What a nanobody needs to grip the greasy groove of an archaeal MPN domain

The target is an MPN domain-containing protein from Nitrososphaerota, and the binder is a nanobody. The chemical problem is a site of two characters: a greasy surface that rewards apolar side chains, with acidic residues around it that want a positive charge or a hydrogen-bonding partner. Nothing here has been tested at the bench; both the structures and the effects on binding are computed. Numbering simply counts along each chain.

Target sequence: MIRIPRKVVDELSNDVSRRYPEEACGLLIGRLDSGIRMVRYHVSTKNSHVGERNRRYLIDPLEYMRIEDEAARNGEMVVGVYHSHPDAPAIPSNFDHLNAVPFLSYVILSVSRGRVVEISAWFLNEVAWKLERDLLEVVE
Starting nanobody: QVQLQESGGGLVQAGGSLRLSCVASGRFFRHRAIVWFRQAPGKERKFVAAIWDDLTTAAESVKGRFTISRDNAKNTVHLQMNSLKPEDTAVYYCHSYFVPGGDDYWGKGTQVTVSS

Co-folded model of the target and the binder:
Amino acid sequence: MIRIPRKVVDELSNDVSRRYPEEACGLLIGRLDSGIRMVRYHVSTKNSHVGERNRRYLIDPLEYMRIEDEAARNGEMVVGVYHSHPDAPAIPSNFDHLNAVPFLSYVILSVSRGRVVEISAWFLNEVAWKLERDLLEVVE
Amino acid sequence: QVQLQESGGGLVQAGGSLRLSCVASGRFFRHRAIVWFRQAPGKERKFVAAIWDDLTTAAESVKGRFTISRDNAKNTVHLQMNSLKPEDTAVYYCHSYFVPGGDDYWGKGTQVTVSS
């Protein structure tokens, strides 16, 4: 399960809408408490993918490293990644499945004509090696 | 560029132990997830165990028998395999993901054979 504050959900929605029609991406920072990912804030990241950015994303390794190290200095961690699906459902693509790693929540925001229409969370099933739908809880 | 080299495979009797190593060259080792997979002849590649930072997970079939650990100073991940069974016979591969959404790399594999 991943828990995201309403304010952070609104910030994610604004971020991915502004970057439409490209796939937007970024990191979710917080803590892991008893198997629950408690998001505190997000960090928007540049989509560094070479090629069709409306279909794929890549986070620059140096940018990721700096964000992860800063979170660790504050006693926090990367608990997830978010990215947008421009004009496509909030369901993992083959690319998303192939690039999934254990330990992270994957939050997908579907953007239709510049507006977020769906948000979903996914977590890797290590037996099937596929992303499976996870519980997303928006907290006030 | 990351290169991965597995070692420590071999022939062992059932009930025995082996320790696999995956040595990674390249930058950002401590930021990478390292995943062990195995593939028996004619079978699909299957997840065995993974480590990222200080988090670990293992397949149910190997929990309690296999332990994954990391030595960041040597850019090495170890898979300690105890109480080996004939069904553990496979080629074992390490796989490196740059987390998240980054490049991934595979090792060439190391053979583990467990005789009854």

On the target, a helix supplies Pro61, Leu62, Tyr64 and Met65, then the acidic Glu68 and Asp69. A loop carries Val101, Pro102, Phe103 and Leu104, with Trp129 and Glu126 nearby. In the starting binder, CDR1 reaches the helix, CDR2 covers Phe103, and CDR3 lies between the helix and the loop. Each mutant below is compared with the template, meaning the best design so far.

1. The first mutant was Val35Ile/Ala50Tyr/Val99Asn. In the template, Val35 (CDR1) touched the target's Pro102, Ala50 (CDR2) sat against Phe103, and Val99 (CDR3) packed on Tyr64, Val101 and Leu104. Together, the changes appeared to impair predicted binding severely, so the template stayed as it was. The model no longer placed the binder reliably, leaving no new contacts to interpret. Crowding by the much larger Tyr50 is one possible reason, but the three changes can't be separated here.

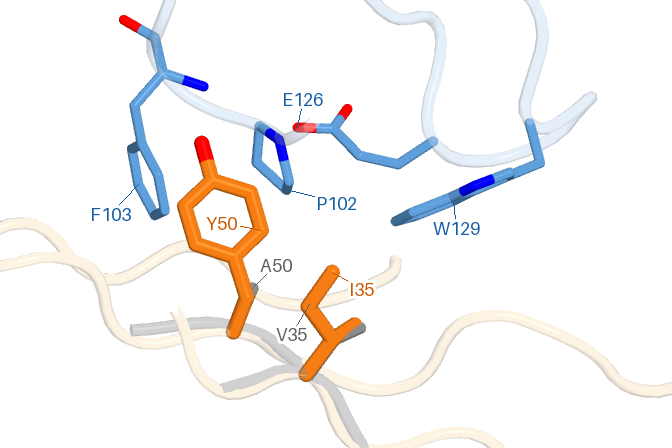
Ala50Tyr and Val35Ile laid onto the earlier design's pose, with the old side chains in gray, the new ones in orange and the target's Pro102, Phe103, Glu126 and Trp129 in blue. Throughout, dashed lines are the polar contacts of just the one model drawn; the text goes by what most predictions agree on, which may be fewer bonds.

2. Next came Trp52Tyr/Leu55Gln/Phe98Leu. Trp52 (CDR2) had packed on the target's Val78, Phe103 and Leu104, Leu55 (CDR2) on Phe103, and Phe98 (CDR3) on Pro61 and Tyr64. With these edits, the binder was predicted to bind the target less strongly, and the template was kept. Tyr52 gained hydrogen bonds to Tyr64 and Glu68 but kept only Phe103 as a packing partner. Gln55 still met Phe103, Leu98 kept Pro61 alone, and the binder's Tyr97 lost its hydrogen bond to Trp129. The trio may have given up more apolar contact than the new hydrogen bonds repaid.

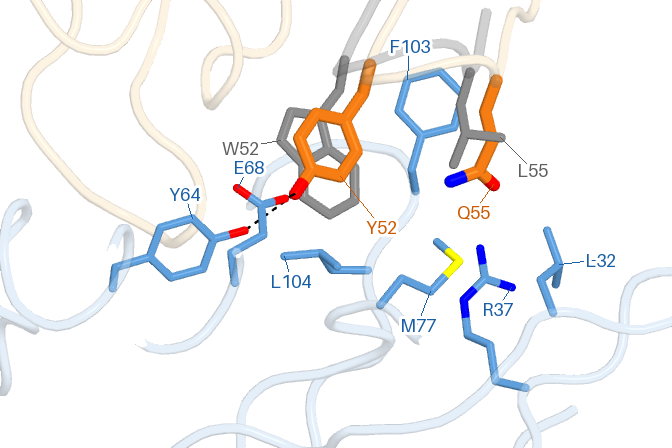
Close-up of Trp52Tyr and Leu55Gln with the target's Leu32, Arg37, Tyr64, Glu68, Met77, Phe103 and Leu104.

3. This mutant carried one change, Ala33Val, in CDR1. Ala33 had made only slight contact with the target's Val101. Introducing Ala33Val was predicted to raise the binder's affinity for the target, and the mutant became the new template. Val33 packed on Pro102 and Phe103, while His31 gained contact with Glu68 and Trp52 with Met77. Some CDR3 contacts were lost, from Phe98 to Tyr64 and from Val99 to Val101 and Leu104. The likely gain is the extra apolar surface set against an apolar loop.

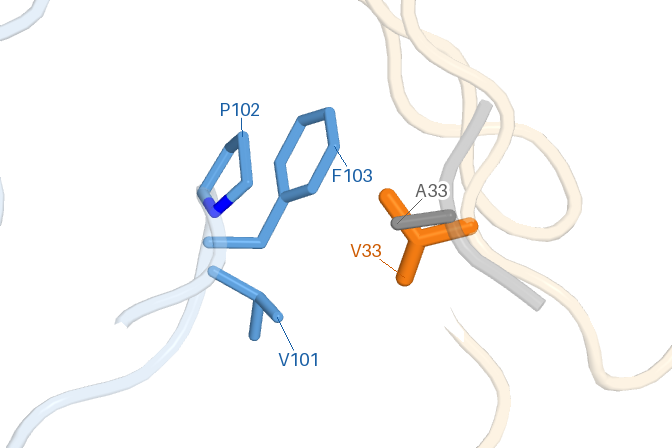
Close-up of Ala33Val with the target's Val101, Pro102 and Phe103.

4. A single change was made in CDR3: Phe98Arg. Phe98 was packing on the target's Pro61 and Met65. The predicted outcome for binding was a steep decline, and the Ala33Val template carried on. No dependable placement came out of the model, so Arg98 has no contacts to describe. A charged side chain probably pays too much to leave water for such a greasy spot.

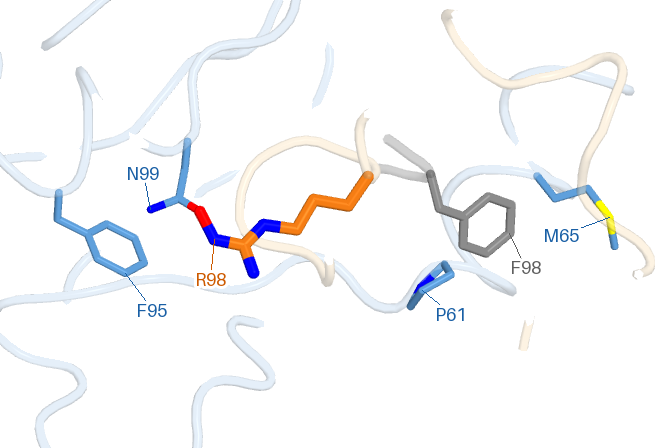
Close-up of Phe98Arg with the target's Pro61, Met65, Phe95 and Asn99.

5. Ile51Val trimmed a CDR2 residue that only grazed the target's Phe103. After the change, the binder was predicted to hold on to the target about as tightly as the template did, and the template was left alone. Val51 grazed Phe103 in the same way, though His31 lost its packing on Glu68. Swapping one small apolar side chain for another at the margin of the contact would be expected to matter little.

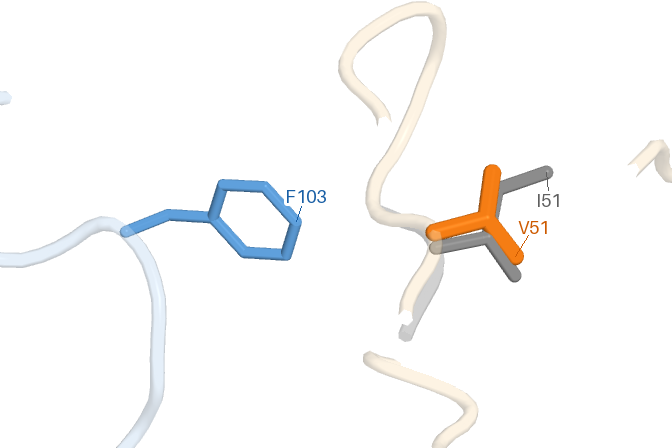
Close-up of Ile51Val with the target's Phe103.

6. Trp52Tyr returned, now paired with Gly101Ser. Trp52 was hydrogen-bonded to the target's Glu68 and packed on Met77, Val78, Phe103 and Leu104. Gly101 (CDR3) lightly brushed Tyr57, Leu58, Phe95 and Asn99. The pair appeared to improve predicted binding and became the template. Tyr52 hydrogen-bonded to both Tyr64 and Glu68 and packed on Glu68 and Phe103. Ser101 packed on Pro61, and Pro100 gained a backbone-to-backbone hydrogen bond with Ile59 while losing Val81. Tyrosine's mix of ring and hydroxyl may suit this half-greasy, half-polar spot, but the two changes were not tested apart.

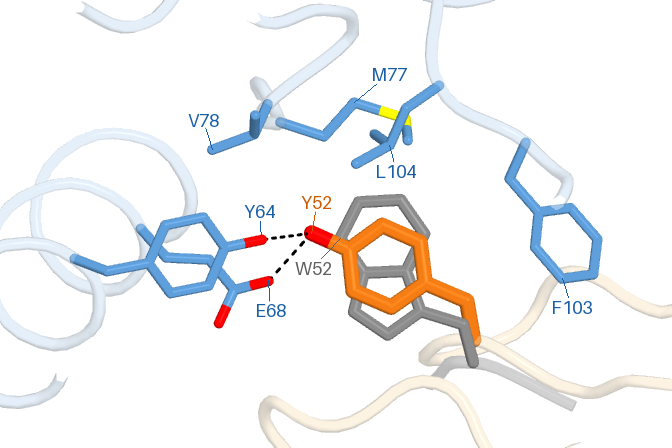
Close-up of Trp52Tyr with the target's Tyr64, Glu68, Met77, Val78, Phe103 and Leu104.

7. The next mutant was Val35Ile/Tyr52Val/Tyr97Thr. Val35 only skimmed the target's Pro102 and Trp129. Tyr52 held its hydrogen bonds to Tyr64 and Glu68 and packed on Glu68 and Phe103. Tyr97 (CDR3) hydrogen-bonded to the backbone of Asn99 and packed on Asn99 and Val101. With all three edits, the binder was predicted to bind much less strongly, so the template did not change. Ile35 did pack on Pro102 and Trp129, and His31 gained a hydrogen bond to Asp69. But Val52 kept only Phe103, and Thr97 just grazed Val101. Valine's side chain cannot hydrogen-bond, which may be part of the loss, though the blame can't be divided.

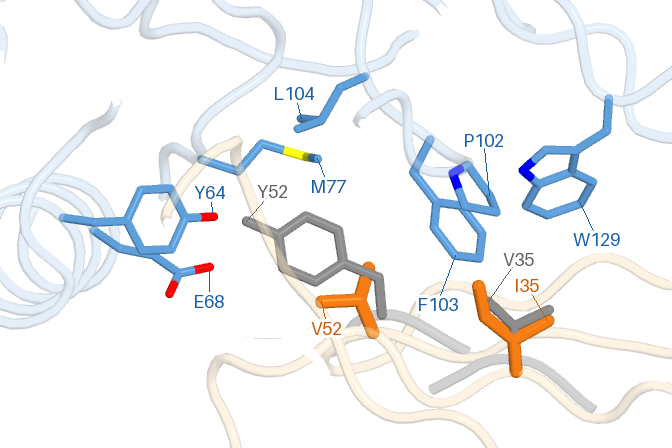
Close-up of Tyr52Val and Val35Ile with the target's Tyr64, Glu68, Met77, Pro102, Phe103, Leu104 and Trp129.

8. Leu55Ile swapped one apolar CDR2 side chain for another of the same size but different branching. Leu55 packed on the target's Leu32, Met77 and Phe103. Introducing Leu55Ile was predicted to lower the binder's affinity, and the template remained in place. Ile55 kept Met77 and Phe103 but not Leu32. That is a small difference, and the contacts alone don't really account for the result.

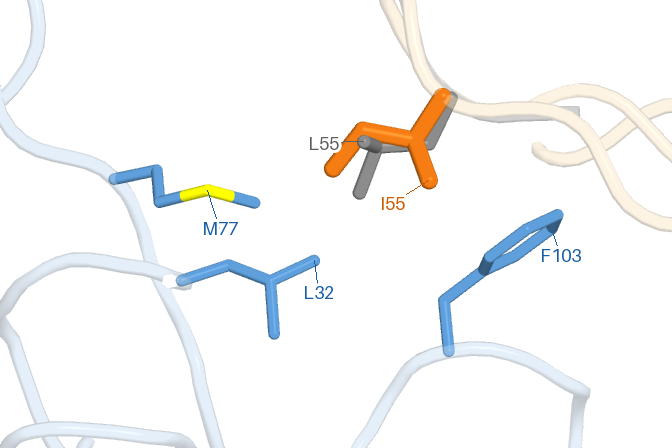
Close-up of Leu55Ile with the target's Leu32, Met77 and Phe103.

9. One change was made in CDR1: Arg30Ser. Arg30 formed a salt bridge with the target's Asp69. The predicted outcome was a decline in binding, and Arg30 stayed in the template. Ser30 made no lasting contact with the target. Serine has no charge to offer Asp69, so the lost salt bridge is the likely reason.

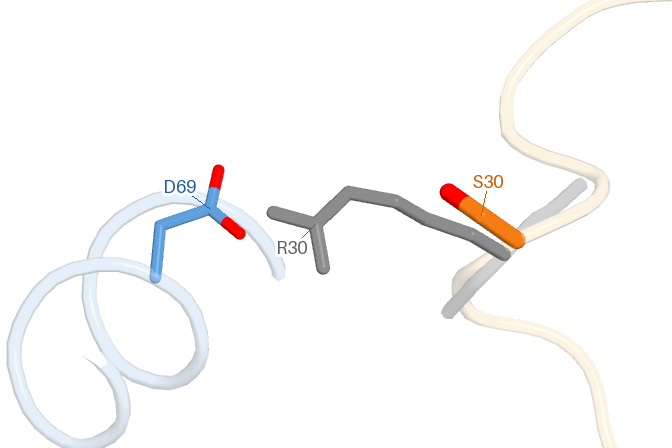
Close-up of Arg30Ser with the target's Asp69.

10. Thr57Ile replaced a CDR2 residue that packed on the target's Phe103 and Glu126 and hydrogen-bonded to Glu126. After Thr57Ile, the binder was predicted to hold on to the target more loosely than the template, which was retained. Ile57 kept Phe103 but lost Glu126 altogether. Elsewhere, Tyr97 gained packing on Trp129 and Ala50 lost Pro102. Isoleucine's side chain can't hydrogen-bond, so Glu126 was probably left without its partner.

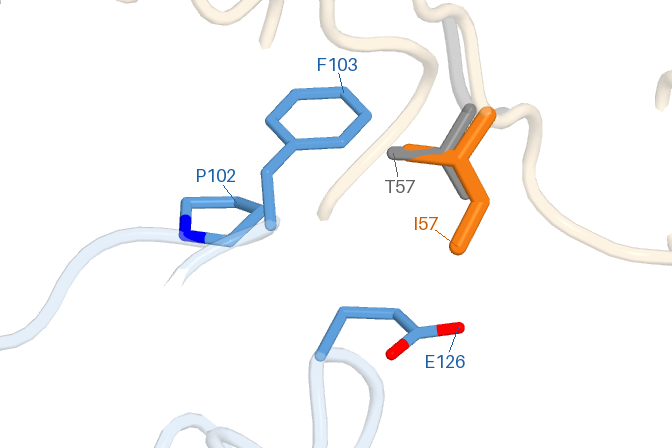
Close-up of Thr57Ile with the target's Pro102, Phe103 and Glu126.

11. Leu55Gln was then tried alone. As before, Leu55 packed on the target's Leu32, Met77 and Phe103. The change appeared to improve predicted binding, and the mutant became the template. Gln55 kept Met77 and Phe103 and lost Leu32, and Ala50 lost Pro102. Since nothing was visibly gained, the contacts don't explain the improvement.

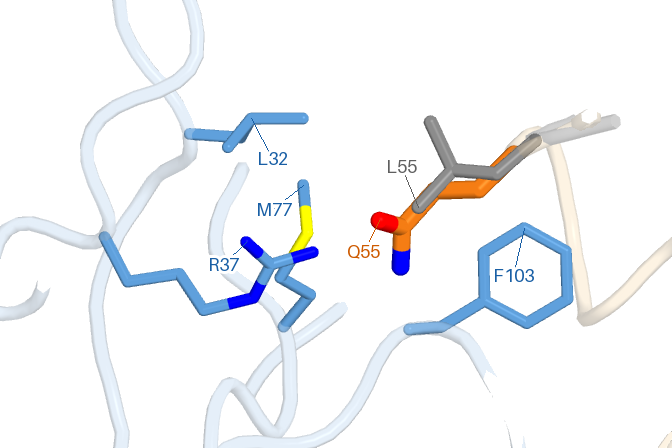
Close-up of Leu55Gln with the target's Leu32, Arg37, Met77 and Phe103.

12. Ala50Leu enlarged a small CDR2 residue resting on the target's Phe103. With this edit, the binder was predicted to bind far less strongly, so Ala50 was kept. The model again lost any reliable placement, and no contacts could be read for Leu50. Leucine is considerably bulkier than alanine, and the likely problem is a lack of room.

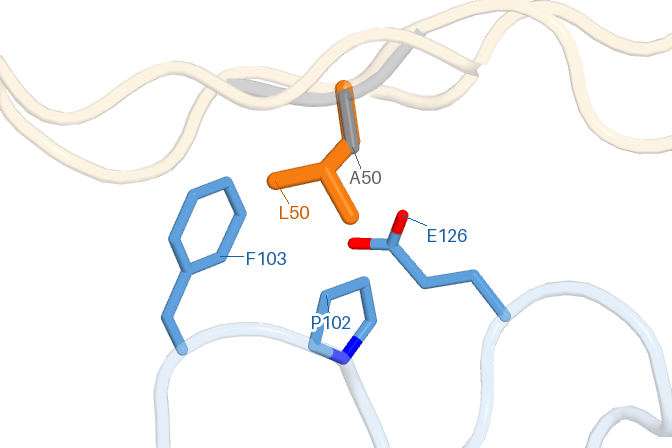
Ala50Leu laid onto the earlier design's pose, with the target's Pro102, Phe103 and Glu126.

13. This mutant combined Asp53Leu/Val99Pro/Pro100Ala. Asp53 (CDR2) had no steady contact with the target. Val99 packed on Tyr64 and Leu104. Pro100 packed on Ile59, Pro61 and Tyr64 and shared a backbone-to-backbone hydrogen bond with Ile59. Introducing the three changes was predicted to raise the binder's affinity, and they became the template. Leu53 packed on Glu68, Pro99 kept both of Val99's partners, and Ala100 kept the backbone hydrogen bond and packed on Ile59 and Val81. Phe28 also gained Pro61 and Leu62, and His31 gained Glu68. Removing a negative charge close to Glu68 may have helped, but no single change can claim the credit.

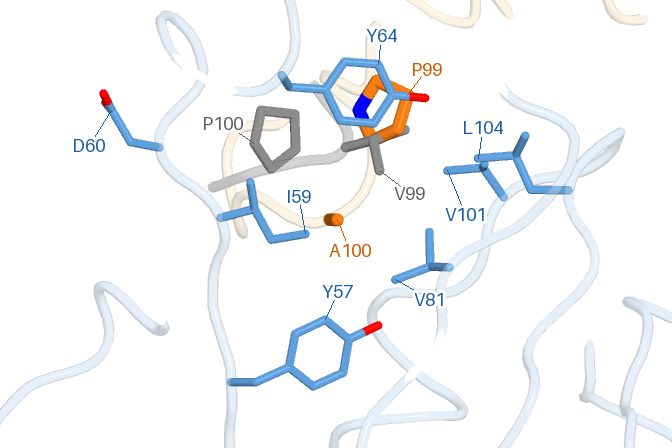
Close-up of Pro100Ala and Val99Pro with the target's Tyr57, Ile59, Asp60, Tyr64, Val81, Val101 and Leu104.

14. A single CDR3 change followed: Phe98Leu. Phe98 packed on the target's Pro61 and Tyr64. The predicted outcome for binding was no real change, and the template kept Phe98. Leu98 held on to Pro61 but lost Tyr64, while Pro99 picked up Val101. Leucine is still apolar, which is probably what matters most here.

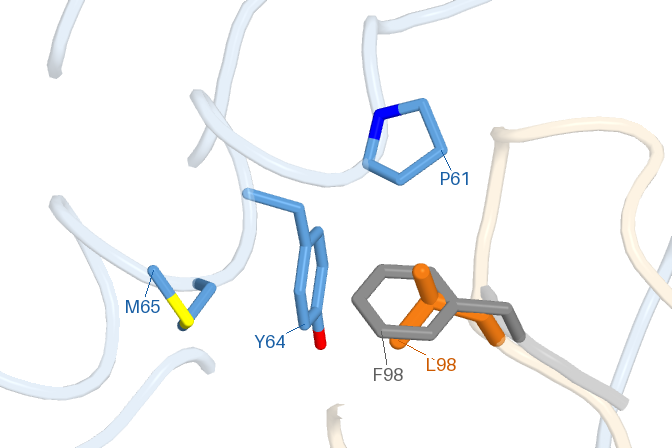
Close-up of Phe98Leu with the target's Pro61, Tyr64 and Met65.

15. The last mutant was Tyr97Gln, also in CDR3, where Tyr97 packed on the target's Val101. After the change, the binder was predicted to hold on about as tightly as the template did, so Tyr97 stayed. Gln97 still packed on Val101, and its side chain hydrogen-bonded to the backbone of Asn99. That retained contact may be why the swap was tolerated.

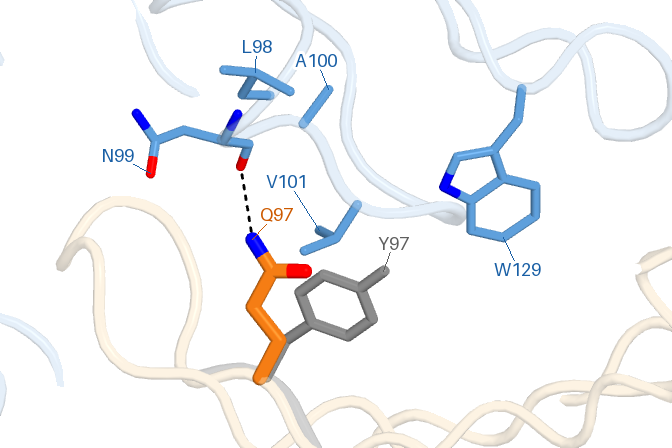
Close-up of Tyr97Gln with the target's Leu98, Asn99, Ala100, Val101 and Trp129.

The best design overall was therefore the mutant from paragraph 13, carrying every change adopted up to that point. It is predicted to bind far better than the starting nanobody.

Final nanobody: QVQLQESGGGLVQAGGSLRLSCVASGRFFRHRVIVWFRQAPGKERKFVAAIYLDQTTAAESVKGRFTISRDNAKNTVHLQMNSLKPEDTAVYYCHSYFPASGDDYWGKGTQVTVSS

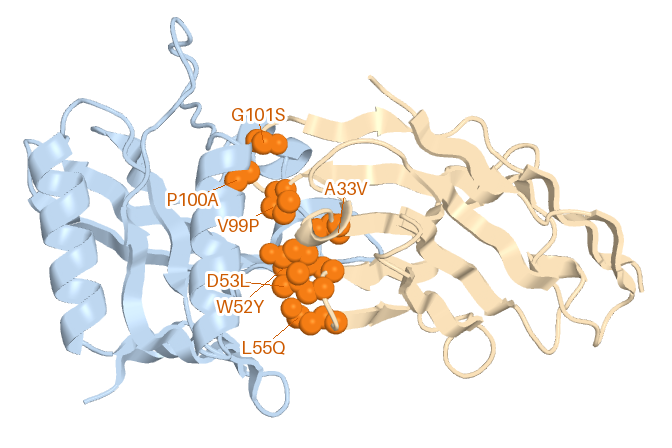
The whole final complex, with the target in pale blue, the binder in pale orange and the side chains that differ from the start shown as orange spheres.

So what does this target want from a binder? The predictions favor an apolar residue at 98 against Pro61: Phe and Leu scored alike, while Arg was strongly disfavored. They favor Val over Ala at 33, facing Pro102 and Phe103, but a small Ala at 50, where Leu alone was very damaging. Around the acidic residues, they favor Arg30 for Asp69 and Thr57 for Glu126.

At 55, Gln was preferred to Leu and Ile, for reasons the contacts don't show. Tyr52 looks well suited to Glu68 and Phe103, but it succeeded only alongside Ser101. Leu53, Pro99 and Ala100 likewise were adopted as a set. Position 97 accepts Gln, while Thr97 and Ile35 appeared only in failing combinations and remain unresolved. The main things to avoid are charge in the greasy groove, bulk at 50, and the loss of a polar partner for Asp69 or Glu126.